Redesigning a minibinder for a Patescibacteria four helix bundle protein

The target is a four helix bundle protein from the Patescibacteria group.

Target sequence: MRTFRFLELPVYKDGKSFYRKCLFLTKNLNKQYWELGDQLRRAALSVCLNIAEGSAKYSDKDFKRFLENSLGSINEAIACLDIAYDNSLIKKATYEDLKVLAESITKQLEGLAKKLRSS

Starting minibinder: MDDPEARAIYRRIASYARLPEPSDEQIEEAARLYEEARRRGFRPEFLEVLALILEQLLFQQAERRARRQ

Predicted starting complex, target first:
């Protein structure tokens, strides 16, 4: 019936917003930072794809594993953003806004994973 | 997933995004699969997911080509 139910999840919508912002801020990086930009974009996309893949699983155990992978991806993206900020590639306001969004995504992922916790 | 054709398209395109360096041929196939999904009238929300993945693949391709001298 409902193919791709993850599309309606608030955390997936927030993940897409986070990814698109990372894509925008990295599209004009100097070539010495292309690898950093690539790492950030890939990490941000992985947040979304792990939610999508996990939501397609029949078992809560498997879904939880994908949510944990998504948490790892958001942490990786934040590490890339921290390095970008330290190298003056993004403004403080942009960095802080992305951190707030990443924190919201993290809390939502943890809440979903907690709901799936087996006793 | 209830729609096996949509699932197959998604899995193929997403598998290329997991590769550290997808080939030009793989990226071009992802683009063709996206256009097929559009022609078949899959839900806009699903098409947006495929577009998200394809956009990253195309970005990688463009950067790789720009790195060549």
């Amino acid at each position: 019936m409902r193919t791709f139910r993850f599309l309606e999840l608030p955390v997936y919508k927030d993940g897409k917003s986070f990814y698109r912002k990372c894509l925008f801020l990295t599209k004009n990086l100097n070539k010495q930072y292309w690898e950093l930009g690539d790492q950030l974009r890939r990490a941000a996309l992985s947040v979304c794809l792990n939610i999508a893949e996990g939501s397609a699983k029949y078992s809560d155990k498997d879904f939880k594993r994908f949510l944990e992978n998504s948490l790892g991806s958001i942490n990786e993206a934040i590490a890339c953003l921290d390095i970008a900020y330290d190298n003056s590639l993004i403004k403080k306001a942009t960095y802080e806004d992305l951190k707030v969004l990443a924190e919201s995504i993290t809390k939502q992922l943890e809440g979903l994973a907690k709901k799936l916790r087996s006793s | 997933m209830d729609d096996p054709e949509a699932r197959a398209i998604y899995r193929r395109i997403a598998s290329y995004a997991r590769l550290p360096e997808p080939s030009d041929e793989q990226i071009e196939e992802a683009a063709r699969l996206y256009e097929e999904a559009r022609r078949r009238g899959f839900r806009p929300e699903f098409l947006e997911v495929l577009a998200l993945i394809l956009e990253q693949l195309l970005f990688q391709q463009a950067e790789r080509r720009a790195r060549r001298q």

Every structure and binding outcome here is a computed prediction, with no measured affinity behind it.

1. How does the binder fare with glutamine in place of Val49? Prediction: it underperforms the starting design in silico. Val49, in the binder's third helix, packs against the target's Phe6 and Tyr12. With glutamine there, the complex has no reliable modelled arrangement, so there are no new contacts to read. A polar amide is probably a poor fit for this aromatic patch, where it would shed water with little in return.

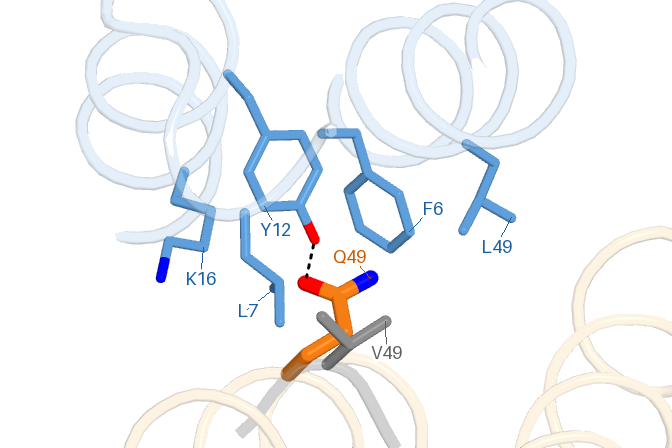
Glutamine (orange) in place of binder Val49 (gray), with target residues Phe6, Leu7, Tyr12, Lys16 and Leu49 in blue. Each close-up shows one of several predicted models, with close polar atoms joined by dashes; a bond that most other predictions lack is treated as absent in the text.

2. What about phenylalanine in place of Tyr10, in the binder's first helix? Prediction: no real change. Tyr10 lies against the target's Glu53 and hydrogen bonds to it. Lacking the hydroxyl, phenylalanine settles against the target's Leu49 and Ala52 instead. Elsewhere, binder Arg18 gains a hydrogen bond to target Asn50, while binder Phe59 loses touch with target Leu23. These exchanges may roughly cancel, and tyrosine stays.

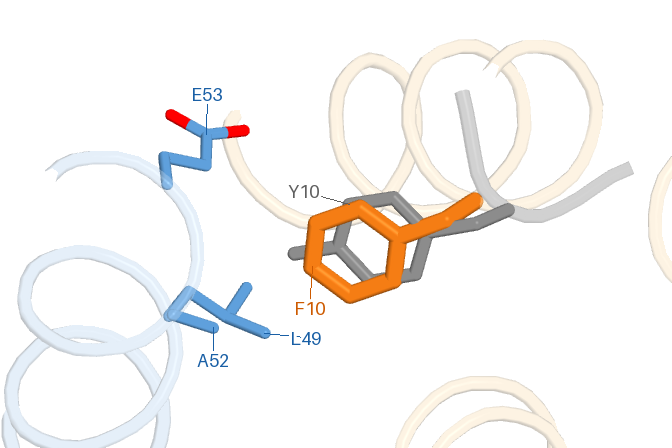
Phenylalanine in place of binder Tyr10, beside target Leu49, Ala52 and Glu53.

3. What does threonine in place of Met1 do? Prediction: the design holds level. The methionine at the binder's N-terminus rests on the target's Phe4, whereas threonine finds no lasting partner. Chain ends are often mobile, which may be why this hydrophobic contact counts for so little. The mutation is not kept.

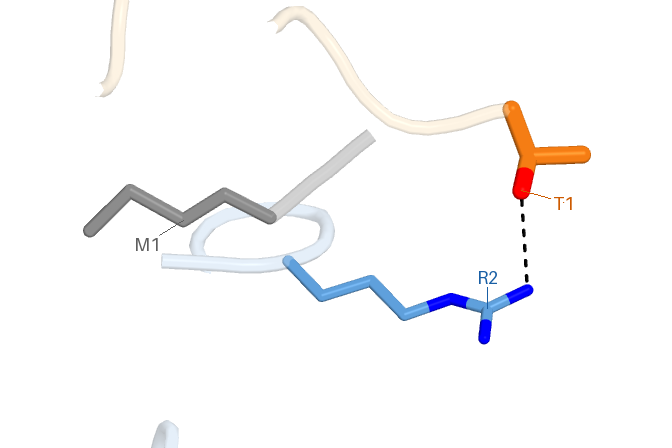
Threonine in place of binder Met1, near target Arg2, with the old binder overlaid on the new pose.

4. How does tryptophan in place of Glu55 work out? Prediction: a loss against the best design so far, which is still the starting one. Glu55, in the binder's third helix, forms a salt bridge with the target's Arg20 and packs on its Leu23. Tryptophan keeps only the Leu23 contact. Binder Leu52 also comes away from Arg20, although binder Asp3 picks up packing and a hydrogen bond with target Thr3. The bulky ring may be disturbing the fit of its neighbours.

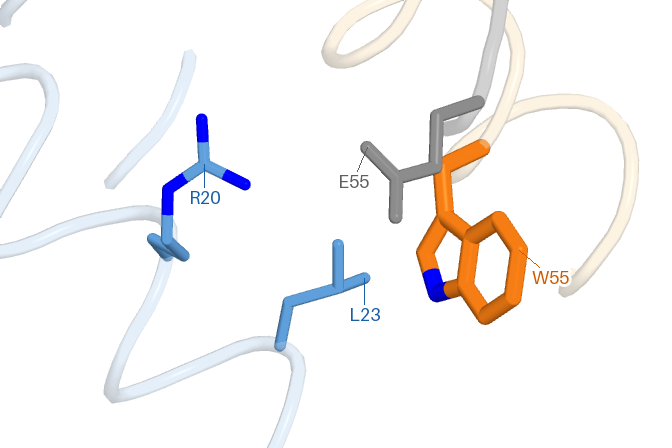
Tryptophan in place of binder Glu55, with target Arg20 and Leu23.

5. What happens with arginine in place of Glu48? Prediction: the mutant underperforms in silico. Glu48, also in the binder's third helix, pairs with the target's Lys16 in a salt bridge. The arginine version cannot be placed on the target with confidence. A likely reason is that the mutation both removes the bridge and brings a positive charge toward the target's Lys16 and Arg20.

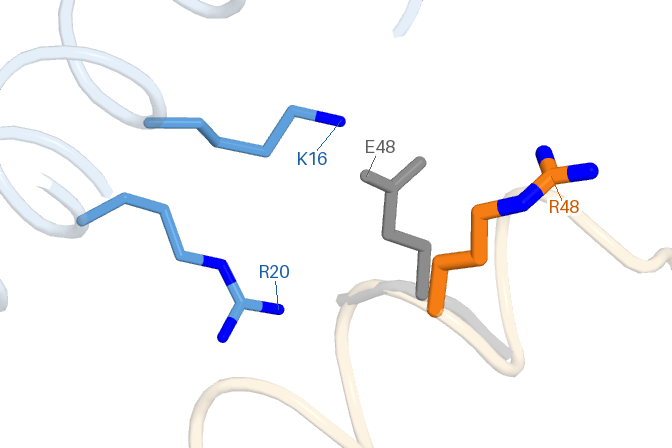
Arginine in place of binder Glu48, with target Lys16 and Arg20.

6. What comes of aspartate in place of Glu55? Prediction: about even, so glutamate remains. One carbon shorter, aspartate gives up the salt bridge with the target's Arg20 and only grazes its Tyr19 and Leu23. Meanwhile binder Glu48 gains packing on target Lys16, and binder Glu63 no longer sits near the like charge of target Asp38. Since the Arg20 bridge can go without a net cost here, the loss with tryptophan more plausibly reflects its bulk or its lack of charge.

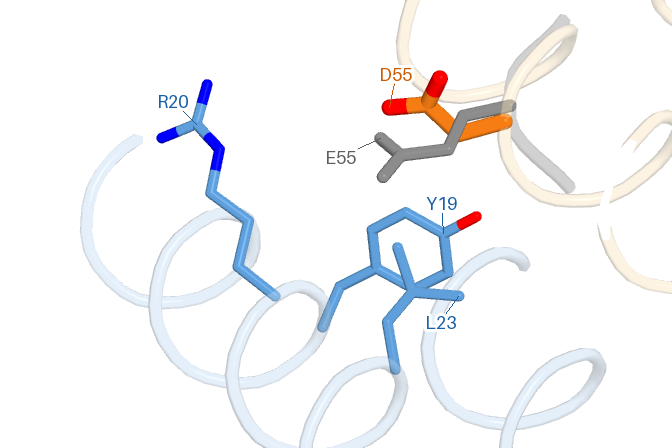
Aspartate in place of binder Glu55, with target Tyr19, Arg20 and Leu23.

7. And proline in place of Glu48? Prediction: a loss. The salt bridge to the target's Lys16 disappears and proline makes no stable contact of its own, though binder Gln56 gains a hydrogen bond to target Tyr19. Proline lacks a backbone NH and can also strain a helix. Still, both replacements at this position remove the acid and both do worse, which suggests that the pairing with Lys16 matters.

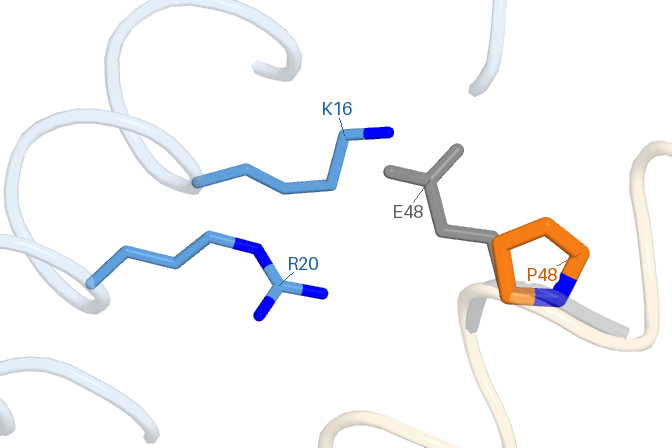
Proline in place of binder Glu48, with target Lys16 and Arg20.

8. Where does threonine in place of Asp3 leave the design? Prediction: much where it was. Asp3, at the start of the binder's first helix, only brushes the target's Thr3, and its replacement has no persistent contact. There seems to be little interaction to lose, and aspartate stays.

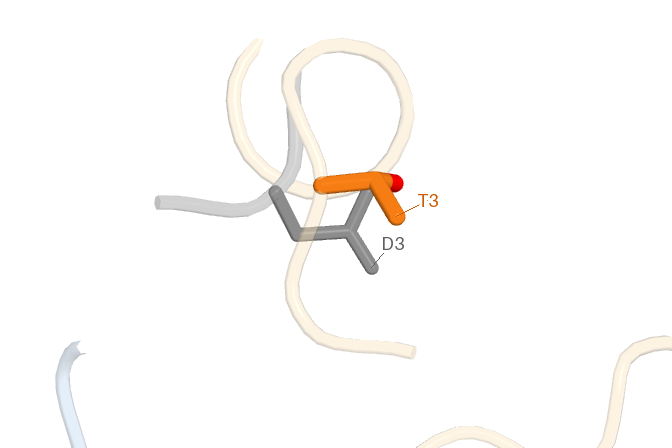
Threonine in place of binder Asp3, with the old binder overlaid on the new pose and no target residue near enough to show.

9. How does phenylalanine in place of Val49 compare? Prediction: a large gain, making this the best design so far. Phenylalanine keeps valine's contacts with the target's Phe6 and Tyr12 and reaches further, to its Leu49 and Ala52. The broad, nonpolar ring appears to fill a hydrophobic hollow that valine only partly occupies. Binder Glu48 also gains packing on target Lys16, and the repulsive pairing of binder Glu63 with target Asp38 goes away. Both shifts occur in trial 6 without a net benefit, so the ring is the likelier cause. Phe49 is carried forward.

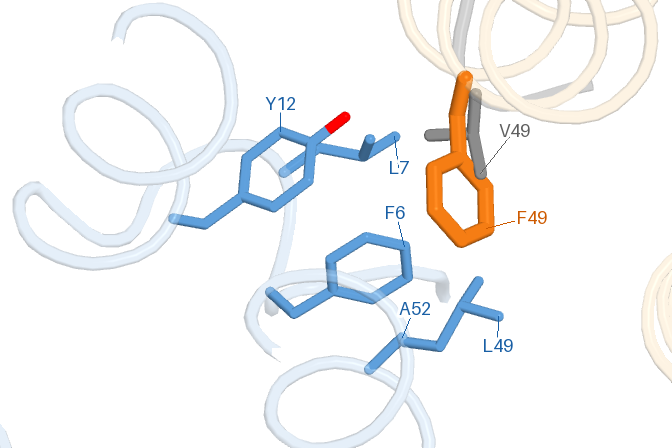
Phenylalanine in place of binder Val49, among target Phe6, Leu7, Tyr12, Leu49 and Ala52.

10. What is the effect of glutamate in place of Asp3? Prediction: a tie with the Phe49 design. In that design the binder's Asp3 has no regular partner, while the longer glutamate touches the target's Thr3 and hydrogen bonds to it. A bond at the exposed edge of an interface competes with water, which could explain why it adds nothing noticeable. The mutation is dropped.

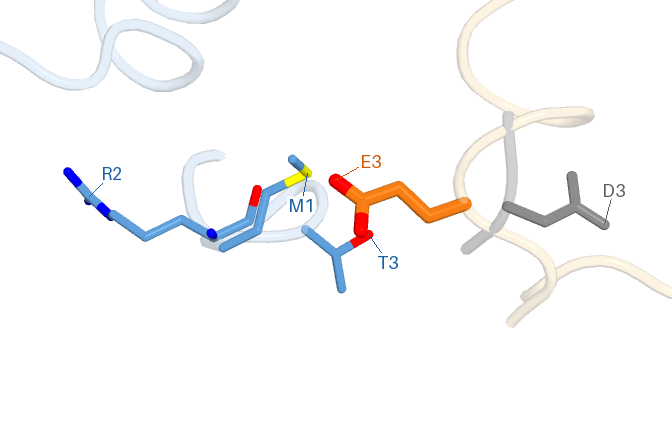
Glutamate in place of binder Asp3, near target Met1, Arg2 and Thr3.

11. What follows from glycine in place of Ala6? Prediction: no appreciable difference. The methyl group of Ala6, in the binder's first helix, sits against the target's Phe4, which glycine hardly reaches. This small contact appears dispensable, but removing it brings no benefit either, so alanine stays.

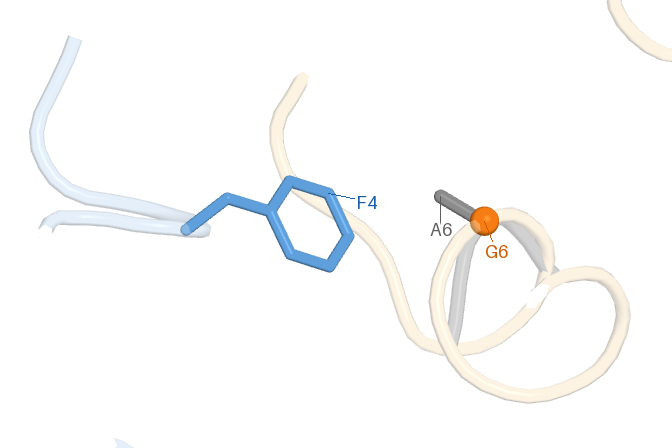
Glycine in place of binder Ala6, next to target Phe4.

12. How about serine in place of Arg43? Prediction: on a par with the best design so far. Arg43, in the loop before the binder's third helix, makes a salt bridge with the target's Glu8. Serine holds no contact there, and binder Arg11 ends up near another positive charge, target Lys57. Both changes look unfavorable, so the contacts do not account for the even result. Arginine is retained.

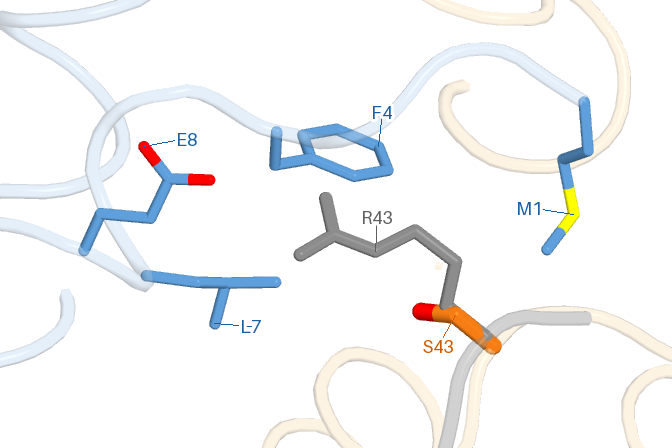
Serine in place of binder Arg43, with target Met1, Phe4, Leu7 and Glu8.

13. What does glutamate in place of Asp2 bring? Prediction: neither gain nor loss. The binder's Asp2 lies against the target's Thr3 and Phe4 and hydrogen bonds to the Phe4 backbone. Glutamate keeps only the Thr3 contact and is not adopted. As with the binder's Met1 and Asp3, the details at this end of the chain seem to matter little.

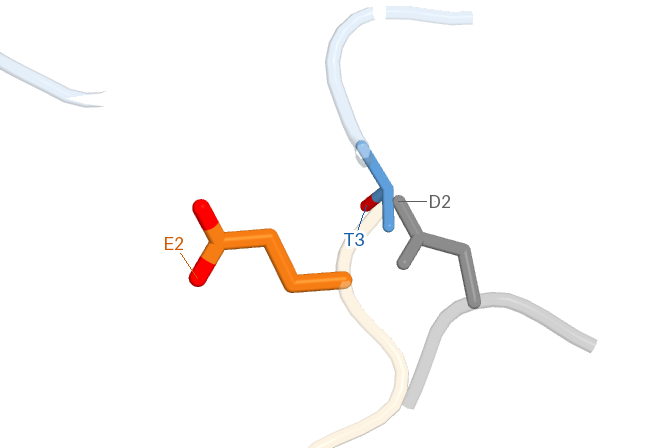
Glutamate in place of binder Asp2, near target Thr3, with the old binder overlaid on the new pose.

14. How does the design respond to arginine in place of Ala6? Prediction: it underperforms in silico. Arginine packs on the target's Phe4 just as alanine does, and binder Asp3 gains a hydrogen bond to target Thr3, so the contacts offer no clear explanation. Given that glycine is tolerated, the added size or positive charge may be the trouble.

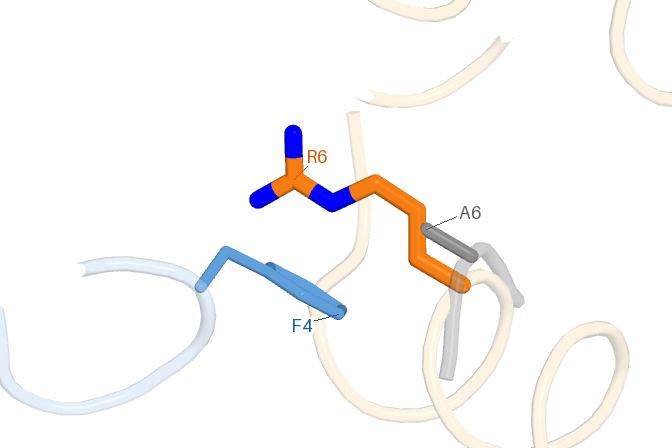
Arginine in place of binder Ala6, next to target Phe4.

15. What happens with methionine in place of Phe49? Prediction: a loss, so phenylalanine stays. Methionine still touches the target's Phe6 but misses its Tyr12, Leu49 and Ala52. Binder Glu48 loses its packing on target Lys16, while binder Tyr10 gains contact with target Leu49. Alongside the valine and glutamine results, this suggests that the site rewards shape as well as hydrophobicity: a slim, flexible chain covers less of it than a flat ring.

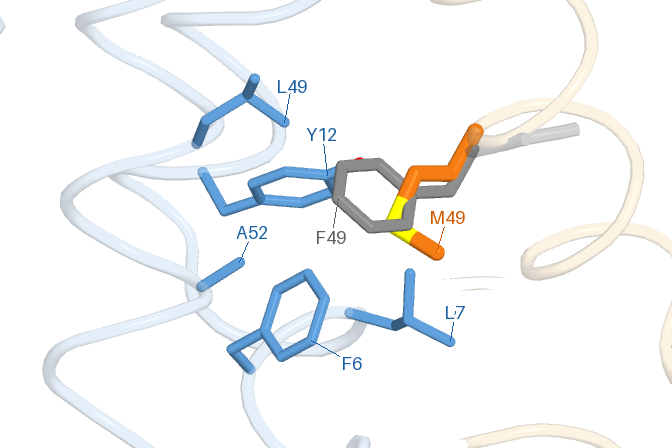
Methionine in place of binder Phe49, among target Phe6, Leu7, Tyr12, Leu49 and Ala52.

16. What about glycine in place of Glu45? Prediction: essentially unchanged. Glu45, early in the binder's third helix, leans on the target's Leu7, and glycine leaves only a faint contact. Leucine offers nothing for a carboxylate to pair with, so the original interaction is probably modest. Glutamate remains.

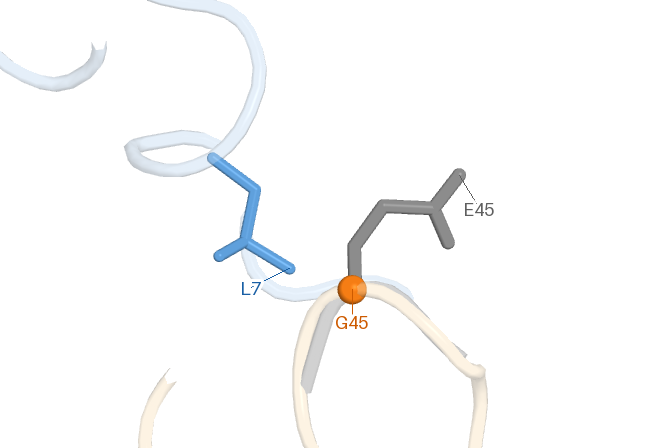
Glycine in place of binder Glu45, next to target Leu7.

17. How does isoleucine in place of Phe59 turn out? Prediction: it outperforms the best design so far in silico, and is kept. Phe59, further along the binder's third helix, packs on the target's Leu23, Lys27 and Arg41. Isoleucine keeps only Arg41, but other contacts appear: binder Glu55 forms a salt bridge with Lys27, binder Gln56 packs on Arg41, and binder Tyr10 meets target Leu49. The smaller side chain may give its neighbours room to reach their partners, so the benefit seems to be indirect.

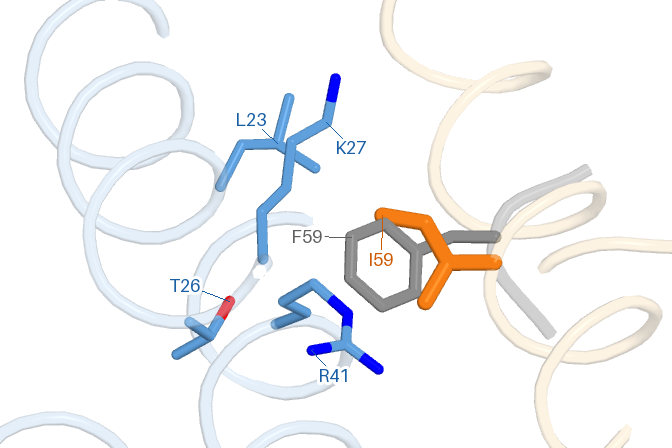
Isoleucine in place of binder Phe59, with target Leu23, Thr26, Lys27 and Arg41.

The best design overall carries phenylalanine in place of Val49 and isoleucine in place of Phe59. It far outperforms the starting design in silico, and its interface is modelled with confidence.

Final minibinder: MDDPEARAIYRRIASYARLPEPSDEQIEEAARLYEEARRRGFRPEFLEFLALILEQLLIQQAERRARRQ

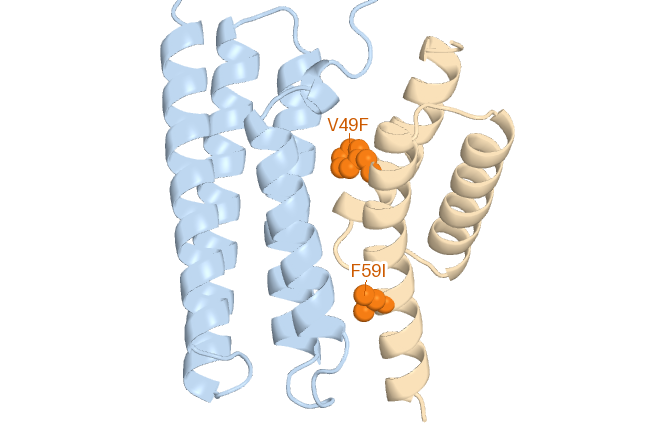
The final complex, with the target in pale blue, the binder in pale orange and the side chains that differ from the start as orange spheres.

So what does this target want from a binder? The predictions favor a third helix that lays nonpolar side chains on the target's hydrophobic patches and acids beside its positive charges. Binder position 49 matters most, and an aromatic ring does best there, packing in the final model on the target's Phe6, Tyr12 and Cys48. Position 48 favors glutamate, which ends up bridging to the target's Lys16 and Arg20. Position 55 accepts either acid, with glutamate reaching target Lys27 in the final design, and position 59 prefers compact isoleucine to phenylalanine beside target Arg41.

Other binder residues support the modelled interface but go untested: Phe46 on target Phe4, Leu52 on Lys16 and Tyr19, Ile53 on Leu45, Gln56 on Asp38 and Arg41, and Glu63 on Arg41 and Trp34. The binder's first three residues and positions 10, 43 and 45 tolerate the mutations tried, while position 6 is best kept small. The predictions argue against glutamine or methionine at binder position 49, arginine or proline at 48, tryptophan at 55 and arginine at 6.